Biochemist: The target is the CRISPR type III-B/RAMP module-associated protein Cmr5 from Cyclobacteriaceae: MNKRIEQMIPLAFSAVEESQGLVENGAISKQYNGYIASFGASVVLSGMLMSLIYNHRNSTDQHRVRSEKDKSPLFRALFQVVKQYRNDTASQSGDLLAYYQACTDKRLLKSQIMDAAVAIKLVVRTFKLVD

The starting binder is a nanobody, numbered sequentially along its chain: QVQLQESGGGLVQAGGSLRLSCKASGITVSRFFMTWYRQAPGKERELVALISEKGSLLTVDSVKGRFTISRDNVQNTVYLEMNNLKPEDTAVYYCNAVDMRTRASYWGQGTQVTVSS

The predicted pose of the binder on its target:
């Protein structure tokens, strides 16, 4: 396991537990395990920008917090891990897509997002997964 | 005045077992993110196993099935049960406690584990 992923694992535990709608009754929907794996594959096939656009959810379109339909709890956790790892308290971006678009060093940020996704995947699998 | 005291290290033959203990004072282990790390001579410190405040466990692939992390809230102690030890497990093992709300981090002094072939 690379050093950045190790450093992100505690941040990922915090982010997963704090993201509203992700952990419910001590469990995580199996769909979120699938979504984080699909995100990694999507970045390889389509690049970071298109993967973030594709997985982006407008909060005004969301009327439920159930994990089967809404990917936003997962991507809020991903954003939190990346911001905390970078110690970035100055950013005004509201989500990971906006954060990526505003970043000047996109190569480094892409690698940090991918490592954060691995850390979140590892953490999600430590929870009880439910249908 | 937070203190973490590791114990239980020593010299053991390959295939043997050890149980490391991390006794905490000044914090309650069930309220902290507890991690075992190790550092072999000439290598960077690496994560081995962890237990979250909520009791979720993670063990790295290199020790999965051989090492088990656990927590005893009455004794305020975190354990690392190490079975089927290999020479490559030789390292100083460190206990780490992190308050995930404040990011305050505490380290023990380490305990030496030596596995002879």
């Amino acid at each position: 396991m690379n050093k950045r992923i190790e450093q992100m694992i505690p941040l990922a535990f915090s982010a997963v537990e704090e993201s509203q709608g992700l952990v419910e009754n001590g469990a995580i929907s199996k769909q979120y395990n699938g979504y984080i794996a699909s995100f990694g594959a999507s970045v390889v096939l389509s690049g970071m920008l298109m993967s973030l656009i594709y997985n982006h959810r407008n909060s005004t379109d969301q009327h439920r917090v159930r994990s089967e339909k809404d990917k936003s709890p997962l991507f809020r956790a991903l954003f939190q891990v990346v911001k905390q790892y970078r110690n970035d308290t100055a950013s005004q971006s509201g989500d990971l897509l906006a954060y990526y678009q505003a970043c000047t060093d996109k190569r480094l940020l892409k690698s940090q997002i991918m490592d954060a996704a691995v850390a979140i995947k590892l953490v999600v699998r430590t929870f009880k997964l439910v249908d | 005045q937070v203190q973490l005291q590791e114990s239980g290290g020593g010299l053991v033959q390959a295939g043997g077992s050890l149980r490391l203990s991390c006794k905490a004072s000044g914090i309650t282990v069930s309220r902290f993110f507890m991690t075992w790390y190790r550092q072999a001579p000439g290598k960077e410190r690496e994560l081995v196993a962890l237990i979250s405040e909520k009791g979720s466990l993670l063990t790295v692939d290199s020790v999965k099935g051989r090492f088990t992390i656990s927590r005893d809230n009455v004794q305020n102690t975190v354990y690392l049960e190490m079975n089927n030890l290999k020479p490559e497990d030789t390292a100083v093992y460190y206990c780490n406690a992190v308050d995930m709300r404040t990011r305050a981090s505490y380290w023990g002094q380490g305990t030496q584990v030596t596995v002879s072939s």

Structural biologist: Every structure and outcome here comes from computation rather than measurement.

Biochemist: If you swap the binder's leucine 57 to glutamine and methionine 100 to isoleucine, what do you anticipate?

Structural biologist: An improvement in predicted binding, so both swaps carry forward. The starting nanobody has no reliable placement. Now Ile100 in CDR3 rests against target Pro10 and Leu11, a good hydrophobic match, while Gln57 in CDR2 only grazes target Phe13 and Thr126. Either swap could be responsible.

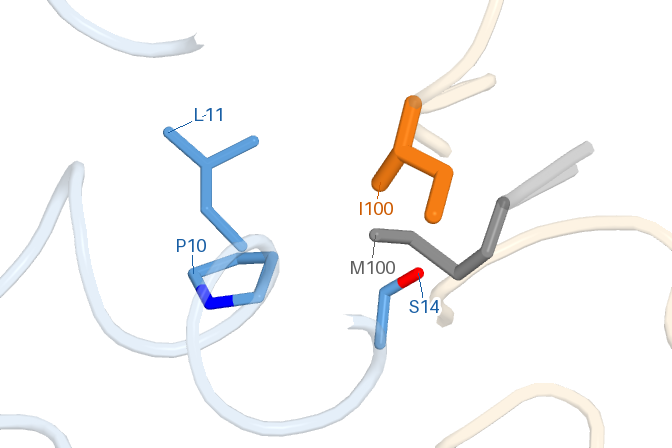
Methionine 100 to isoleucine, with the old side chain gray, the new one orange, and target Pro10, Leu11 and Ser14 blue. Dashes in these pictures mark polar contacts in a single prediction; the text goes by what most predictions agree on, which may be fewer bonds.

Biochemist: If I drop phenylalanine 33 to tryptophan from the panel, do I miss a better binder?

Structural biologist: No, predicted binding declines. In the best design so far, Phe33 in CDR1 lies against target Pro10 and Phe13. With tryptophan the nanobody has no dependable placement, perhaps because the larger ring fits poorly against that helix.

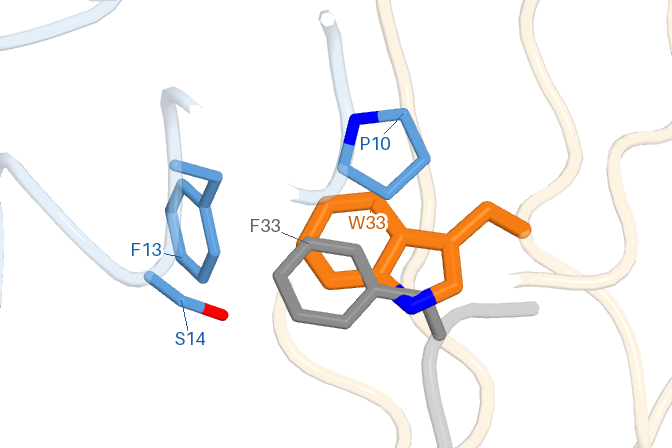
Phenylalanine 33 to tryptophan, beside target Pro10, Phe13 and Ser14.

Biochemist: Does the variant with phenylalanine 33 to tyrosine, leucine 50 to glutamine and serine 52 to arginine bind better or worse?

Structural biologist: Far worse, by prediction, with no clear binding position. In CDR2, Leu50 normally covers target Ile9 and Phe13, while Ser52 touches Phe13 and hydrogen-bonds to target Glu17. Adding polar groups at all three positions probably suits this greasy patch badly.

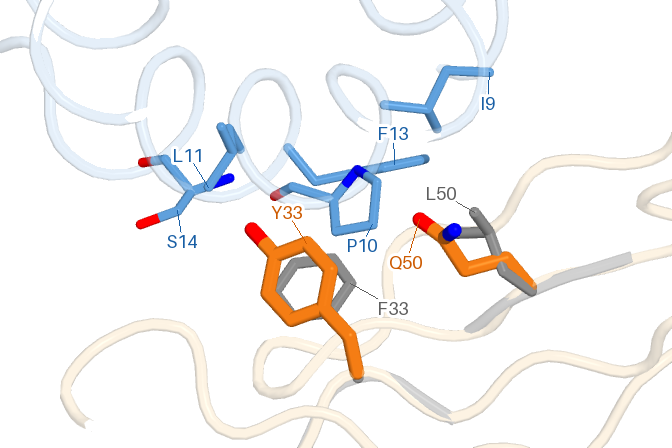
Leucine 50 to glutamine and phenylalanine 33 to tyrosine, overlaid on the earlier pose near target Ile9, Pro10 and Phe13.

Biochemist: What do you expect from serine 52 to aspartate, lysine 54 to tyrosine and leucine 58 to threonine?

Structural biologist: A large decline in predicted binding, and no convincing complex. These CDR2 swaps remove Lys54 from beside target Glu17 and introduce an acid that may repel it. Threonine is also a short, polar substitute for Leu58, which nestles among target Ile9, Phe13, Leu122 and Thr126.

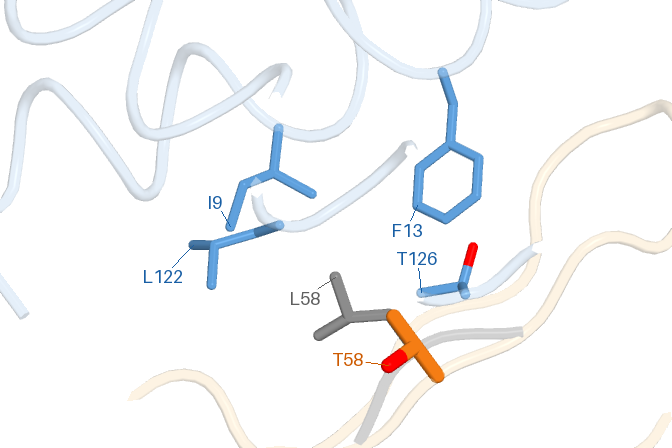
Leucine 58 to threonine, overlaid on the earlier pose near target Ile9, Phe13, Leu122 and Thr126.

Biochemist: Would skipping serine 52 to threonine, leucine 58 to phenylalanine and arginine 103 to glutamine cost me a better binder?

Structural biologist: No, modelled binding weakens and the placement becomes uncertain. Binder positions 52 and 58 both border target Phe13, so extra bulk may crowd it. The variant also gives up Arg103 in CDR3, which hydrogen-bonds to the backbone of target Gln84.

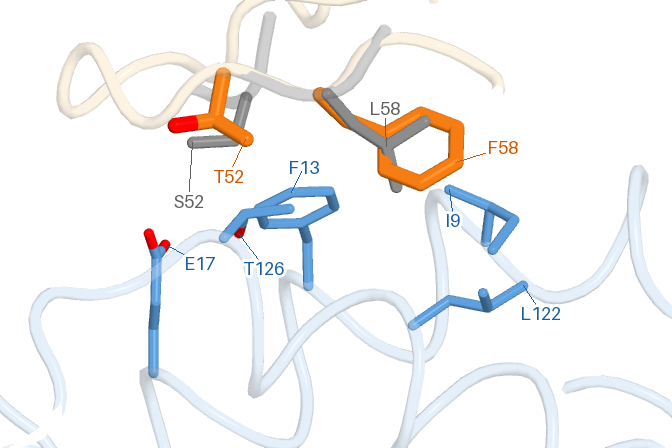
Leucine 58 to phenylalanine and serine 52 to threonine, near target Phe13, Glu17 and Leu122.

Biochemist: I'm deciding whether to order serine 56 to arginine. Is it better or worse than the best design so far?

Structural biologist: Far better in predicted binding, and it carries forward. Ser56 in CDR2 touches target Phe13 and hydrogen-bonds to Glu17. The longer arginine keeps Phe13, reaches target Thr126 and Phe127, and hydrogen-bonds to the Thr126 backbone instead. Binder Lys54 also now forms a salt bridge with Glu17. Reach combined with a hydrogen-bond-donating tip plausibly explains the gain.

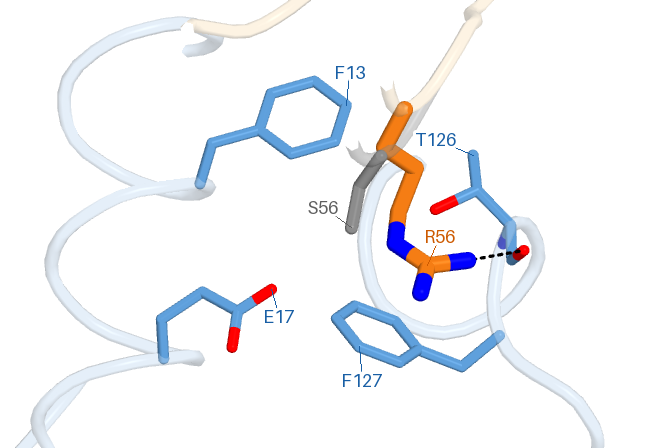
Serine 56 to arginine, with target Phe13, Glu17, Thr126 and Phe127.

Biochemist: What happens with leucine 50 to asparagine, serine 52 to aspartate and arginine 56 to threonine?

Structural biologist: Predicted binding falls sharply, and no trustworthy pose emerges. Asparagine is a poor stand-in for Leu50 against target Pro10 and Phe13, aspartate puts a charge beside that ring, and threonine probably cannot reach the target backbone as Arg56 does.

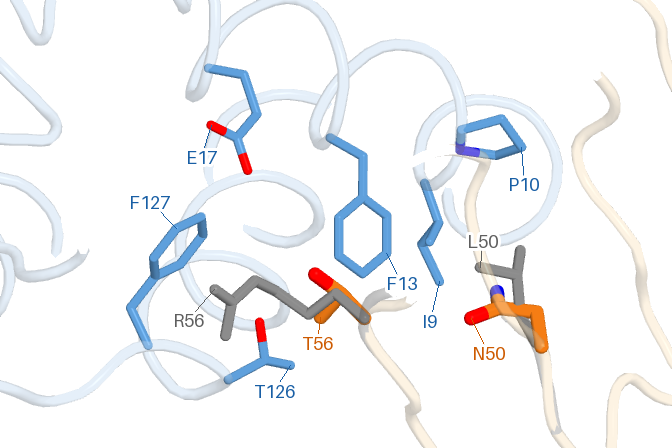
Arginine 56 to threonine and leucine 50 to asparagine, overlaid on the earlier pose near target Pro10, Phe13 and Thr126.

Biochemist: Do I miss an improvement by leaving out arginine 56 to asparagine, isoleucine 100 to lysine and arginine 103 to asparagine?

Structural biologist: No, expect much weaker binding. Asn56 still meets target Phe13 and Phe127 but loses the Thr126 hydrogen bond. Lys100 leaves target Pro10 and Leu11 for Ser14 and a salt bridge with Glu17, while binder Lys54 loses its own bridge. Asn103 makes no lasting contact. The new charge pair apparently cannot cover those losses.

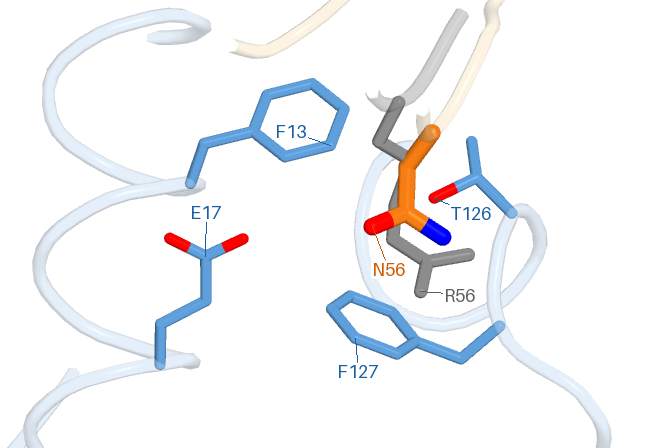
Arginine 56 to asparagine, with target Phe13, Glu17, Thr126 and Phe127.

Biochemist: Is phenylalanine 33 to asparagine with arginine 56 to tyrosine better or worse?

Structural biologist: Much worse in the prediction, which finds no settled placement. The binder gives up both the ring covering target Pro10 and Phe13 and the arginine bonded to target Thr126. I can't separate their effects.

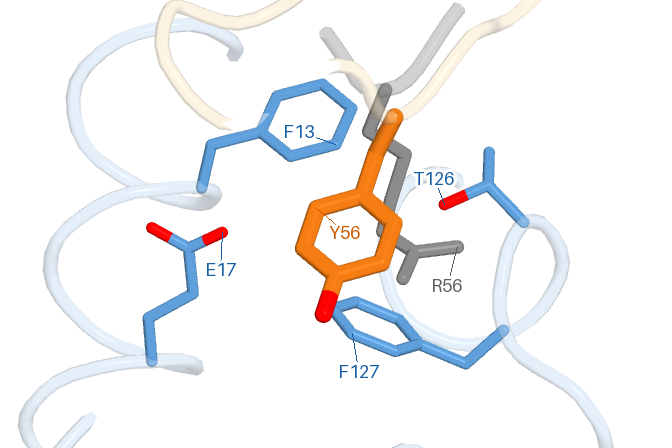
Arginine 56 to tyrosine, with target Phe13, Glu17, Thr126 and Phe127.

Biochemist: What would you anticipate from leucine 58 to tyrosine, isoleucine 100 to valine and arginine 103 to serine?

Structural biologist: A steep drop in computed binding. Tyr58 keeps target Leu122 and Thr126 but trades Ile9 and Phe13 for Met1. The shorter Val100 reaches target Pro10 but not Leu11, and Ser103 lets go of target Gln84 and Asn87. Poorer coverage of the hydrophobic helix face likely contributes.

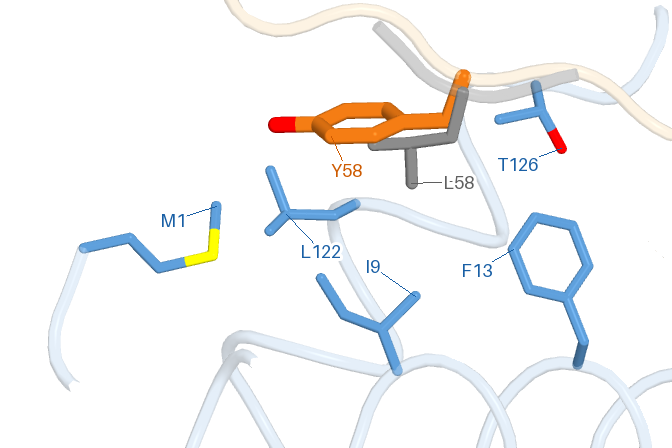
Leucine 58 to tyrosine, among target Met1, Ile9, Phe13, Leu122 and Thr126.

Biochemist: Suppose I drop phenylalanine 33 to tyrosine, serine 52 to asparagine and arginine 56 to glutamate. Am I losing a better binder?

Structural biologist: No, it is predicted to bind far worse. Tyr33 retains target Pro10 and Phe13 and adds Ser14, and Asn52 hydrogen-bonds to target Glu17. But Glu56 loses the arginine's contacts and sits near that same acid, probably repelling it. The nanobody also shifts, and its framework Leu47 parts from target Glu6.

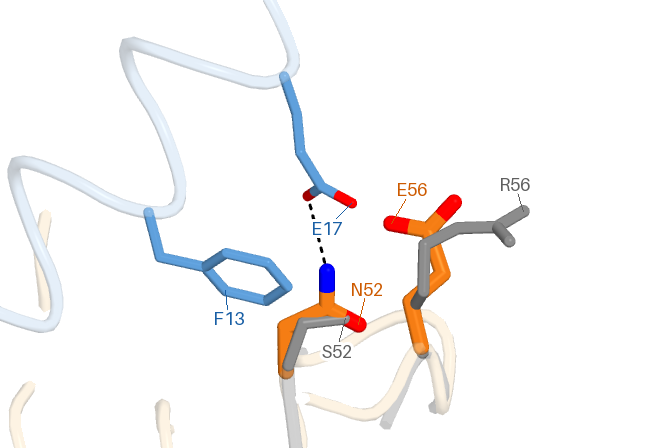
Arginine 56 to glutamate and serine 52 to asparagine near target Phe13 and Glu17, with the old binder overlaid on the new pose.

Biochemist: How does serine 30 to arginine with alanine 104 to valine compare with the best design so far?

Structural biologist: Predicted binding is worse. Neither position, in CDR1 and CDR3 respectively, consistently touches the target before or after. Binder Leu50 loses target Pro10 and binder Arg103 loses target Asn87, so the effect may be indirect, but the contacts don't show how.

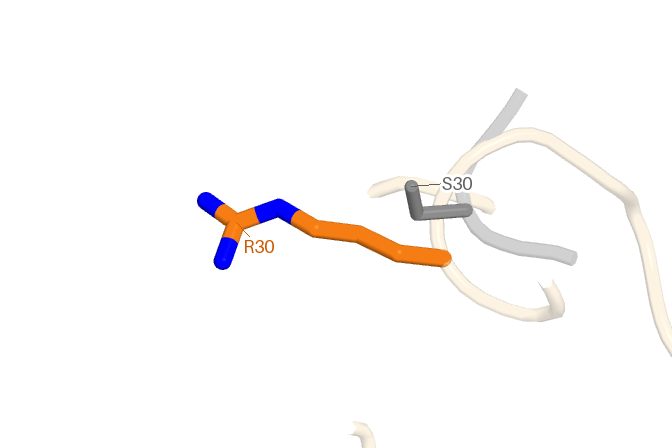
Serine 30 to arginine, with no target residue close enough to draw.

Biochemist: What do you expect from serine 52 to glycine, glutamine 57 to serine and aspartate 99 to asparagine?

Structural biologist: Better predicted binding, so all three carry forward. Gly52 gives up serine's contact with target Phe13. Ser57 brushes target Phe13 and Thr126, where glutamine brushes only Thr126, and position 99 in CDR3 stays out of the interface. These contacts don't explain the gain.

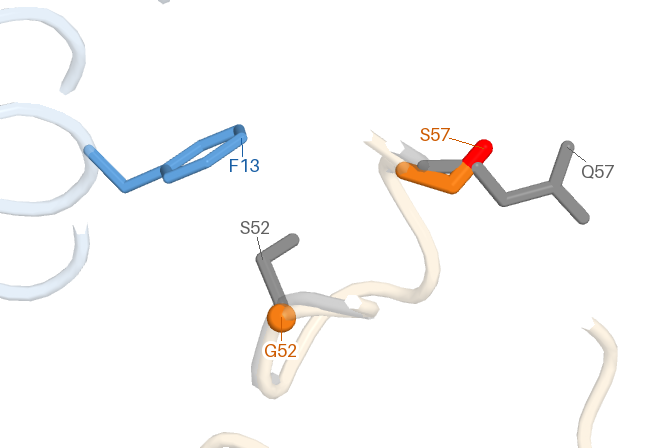
Glutamine 57 to serine and serine 52 to glycine, beside target Phe13.

Biochemist: Would omitting arginine 56 to valine with arginine 103 to glutamine mean missing a better binder?

Structural biologist: No, modelled binding declines. Val56 holds only target Phe13, losing Thr126 and Phe127. Gln103 preserves the hydrogen bond to target Gln84 and touches Leu11. The pose shifts too, separating binder Leu47 from target Glu6. Lost reach at 56 is a plausible cause, though it isn't isolated.

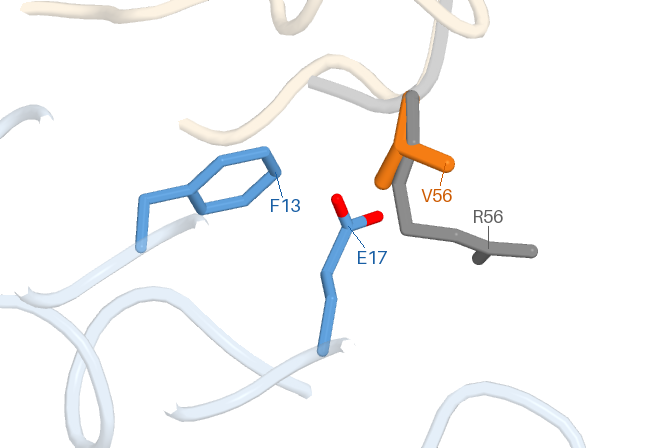
Arginine 56 to valine near target Phe13 and Glu17, with the old binder overlaid on the new pose.

Biochemist: If I order leucine 58 to tryptophan, does it bind better or worse?

Structural biologist: Far worse, the prediction says. Leu58 sits against target Phe13, Leu122 and Thr126. Tryptophan keeps Thr126 but exchanges the others for target Met1 and Ile9. The spot between these helices seems to suit leucine's size and shape, consistent with the declines in variants carrying threonine, phenylalanine or tyrosine there.

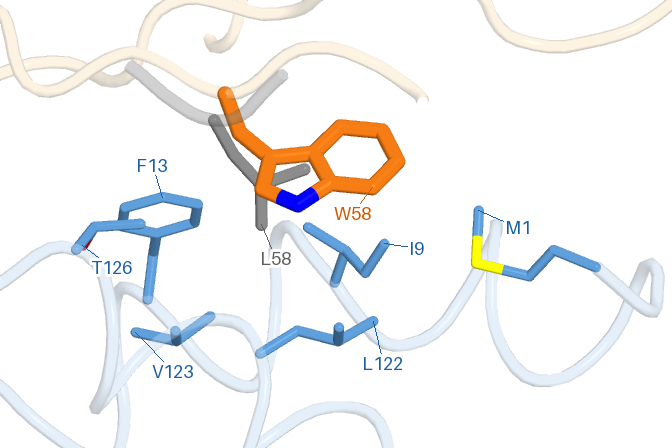
Leucine 58 to tryptophan, among target Met1, Ile9, Phe13, Leu122 and Thr126.

Biochemist: What outcome do you anticipate for threonine 28 to isoleucine and serine 57 to isoleucine?

Structural biologist: Essentially no change in predicted binding, so neither is kept. Position 28 in CDR1 stays clear of the target, and Ile57 merely skims target Thr126, offering little surface to bury. Binder Leu50 loses target Ile9 without evident cost.

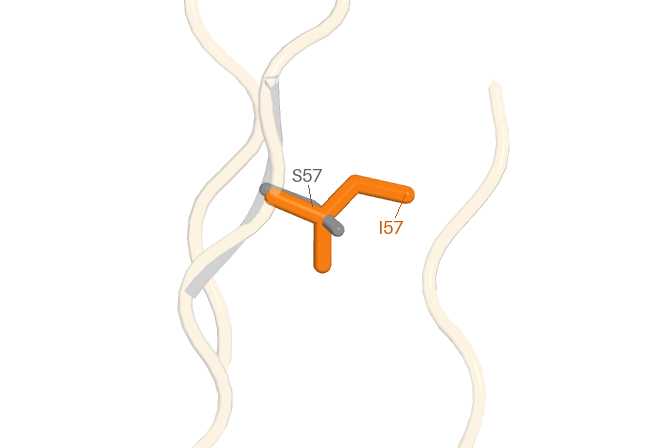
Serine 57 to isoleucine, with no target residue close enough to draw.

Biochemist: If I skip methionine 34 to leucine, arginine 101 to threonine and threonine 102 to leucine, do I miss an improvement?

Structural biologist: No, expected binding is about the same, and the best design so far stands. Position 34 in CDR1 and positions 101 and 102 in CDR3 make no persistent target contact in either form.

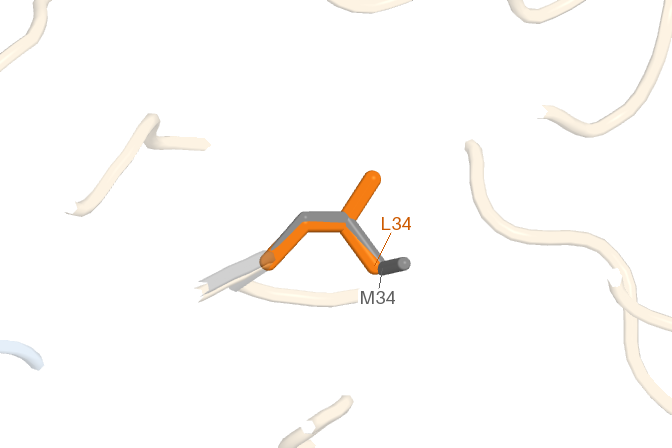
Methionine 34 to leucine, with no target residue close enough to draw.

Biochemist: Which design comes out best overall?

Structural biologist: The one carrying Gly52, Arg56, Ser57, Asn99 and Ile100. It has a confidently modelled interface and is predicted to bind far better than the start: QVQLQESGGGLVQAGGSLRLSCKASGITVSRFFMTWYRQAPGKERELVALIGEKGRSLTVDSVKGRFTISRDNVQNTVYLEMNNLKPEDTAVYYCNAVNIRTRASYWGQGTQVTVSS

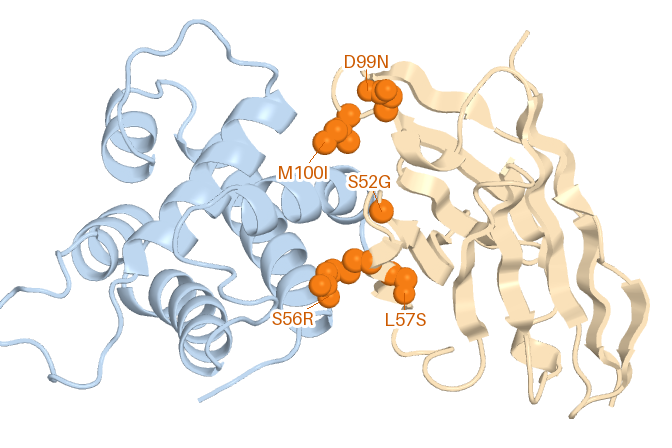
The final complex, with the target pale blue, the binder pale orange, and side chains that differ from the start as orange spheres.

Biochemist: So what does this target want from a binder?

Structural biologist: The predictions favor fitted hydrophobic cover for the target helix bearing Ile9, Pro10, Leu11 and Phe13. The binder supplies phenylalanine at 33, leucine at 50, isoleucine at 100, and leucine at 58, which also bridges to target Leu122 and Thr126.

Around that patch they favor long, basic side chains. Arg56 has the clearest support, reaching target Phe127 and the Thr126 backbone. Lys54 pairs with target Glu17 and Arg103 bonds to the target's Gln84 backbone, though neither is swapped alone. In the framework, Leu47 holds target Glu6, while Lys64 sits near the like-charged target Arg125, with untested effect.

They argue against bigger rings at 33, aromatics at 58, polar replacements in the hydrophobic patch, and short or acidic residues at 56. Positions away from the interface often tolerate swaps, but predicted binding can move either way when they change.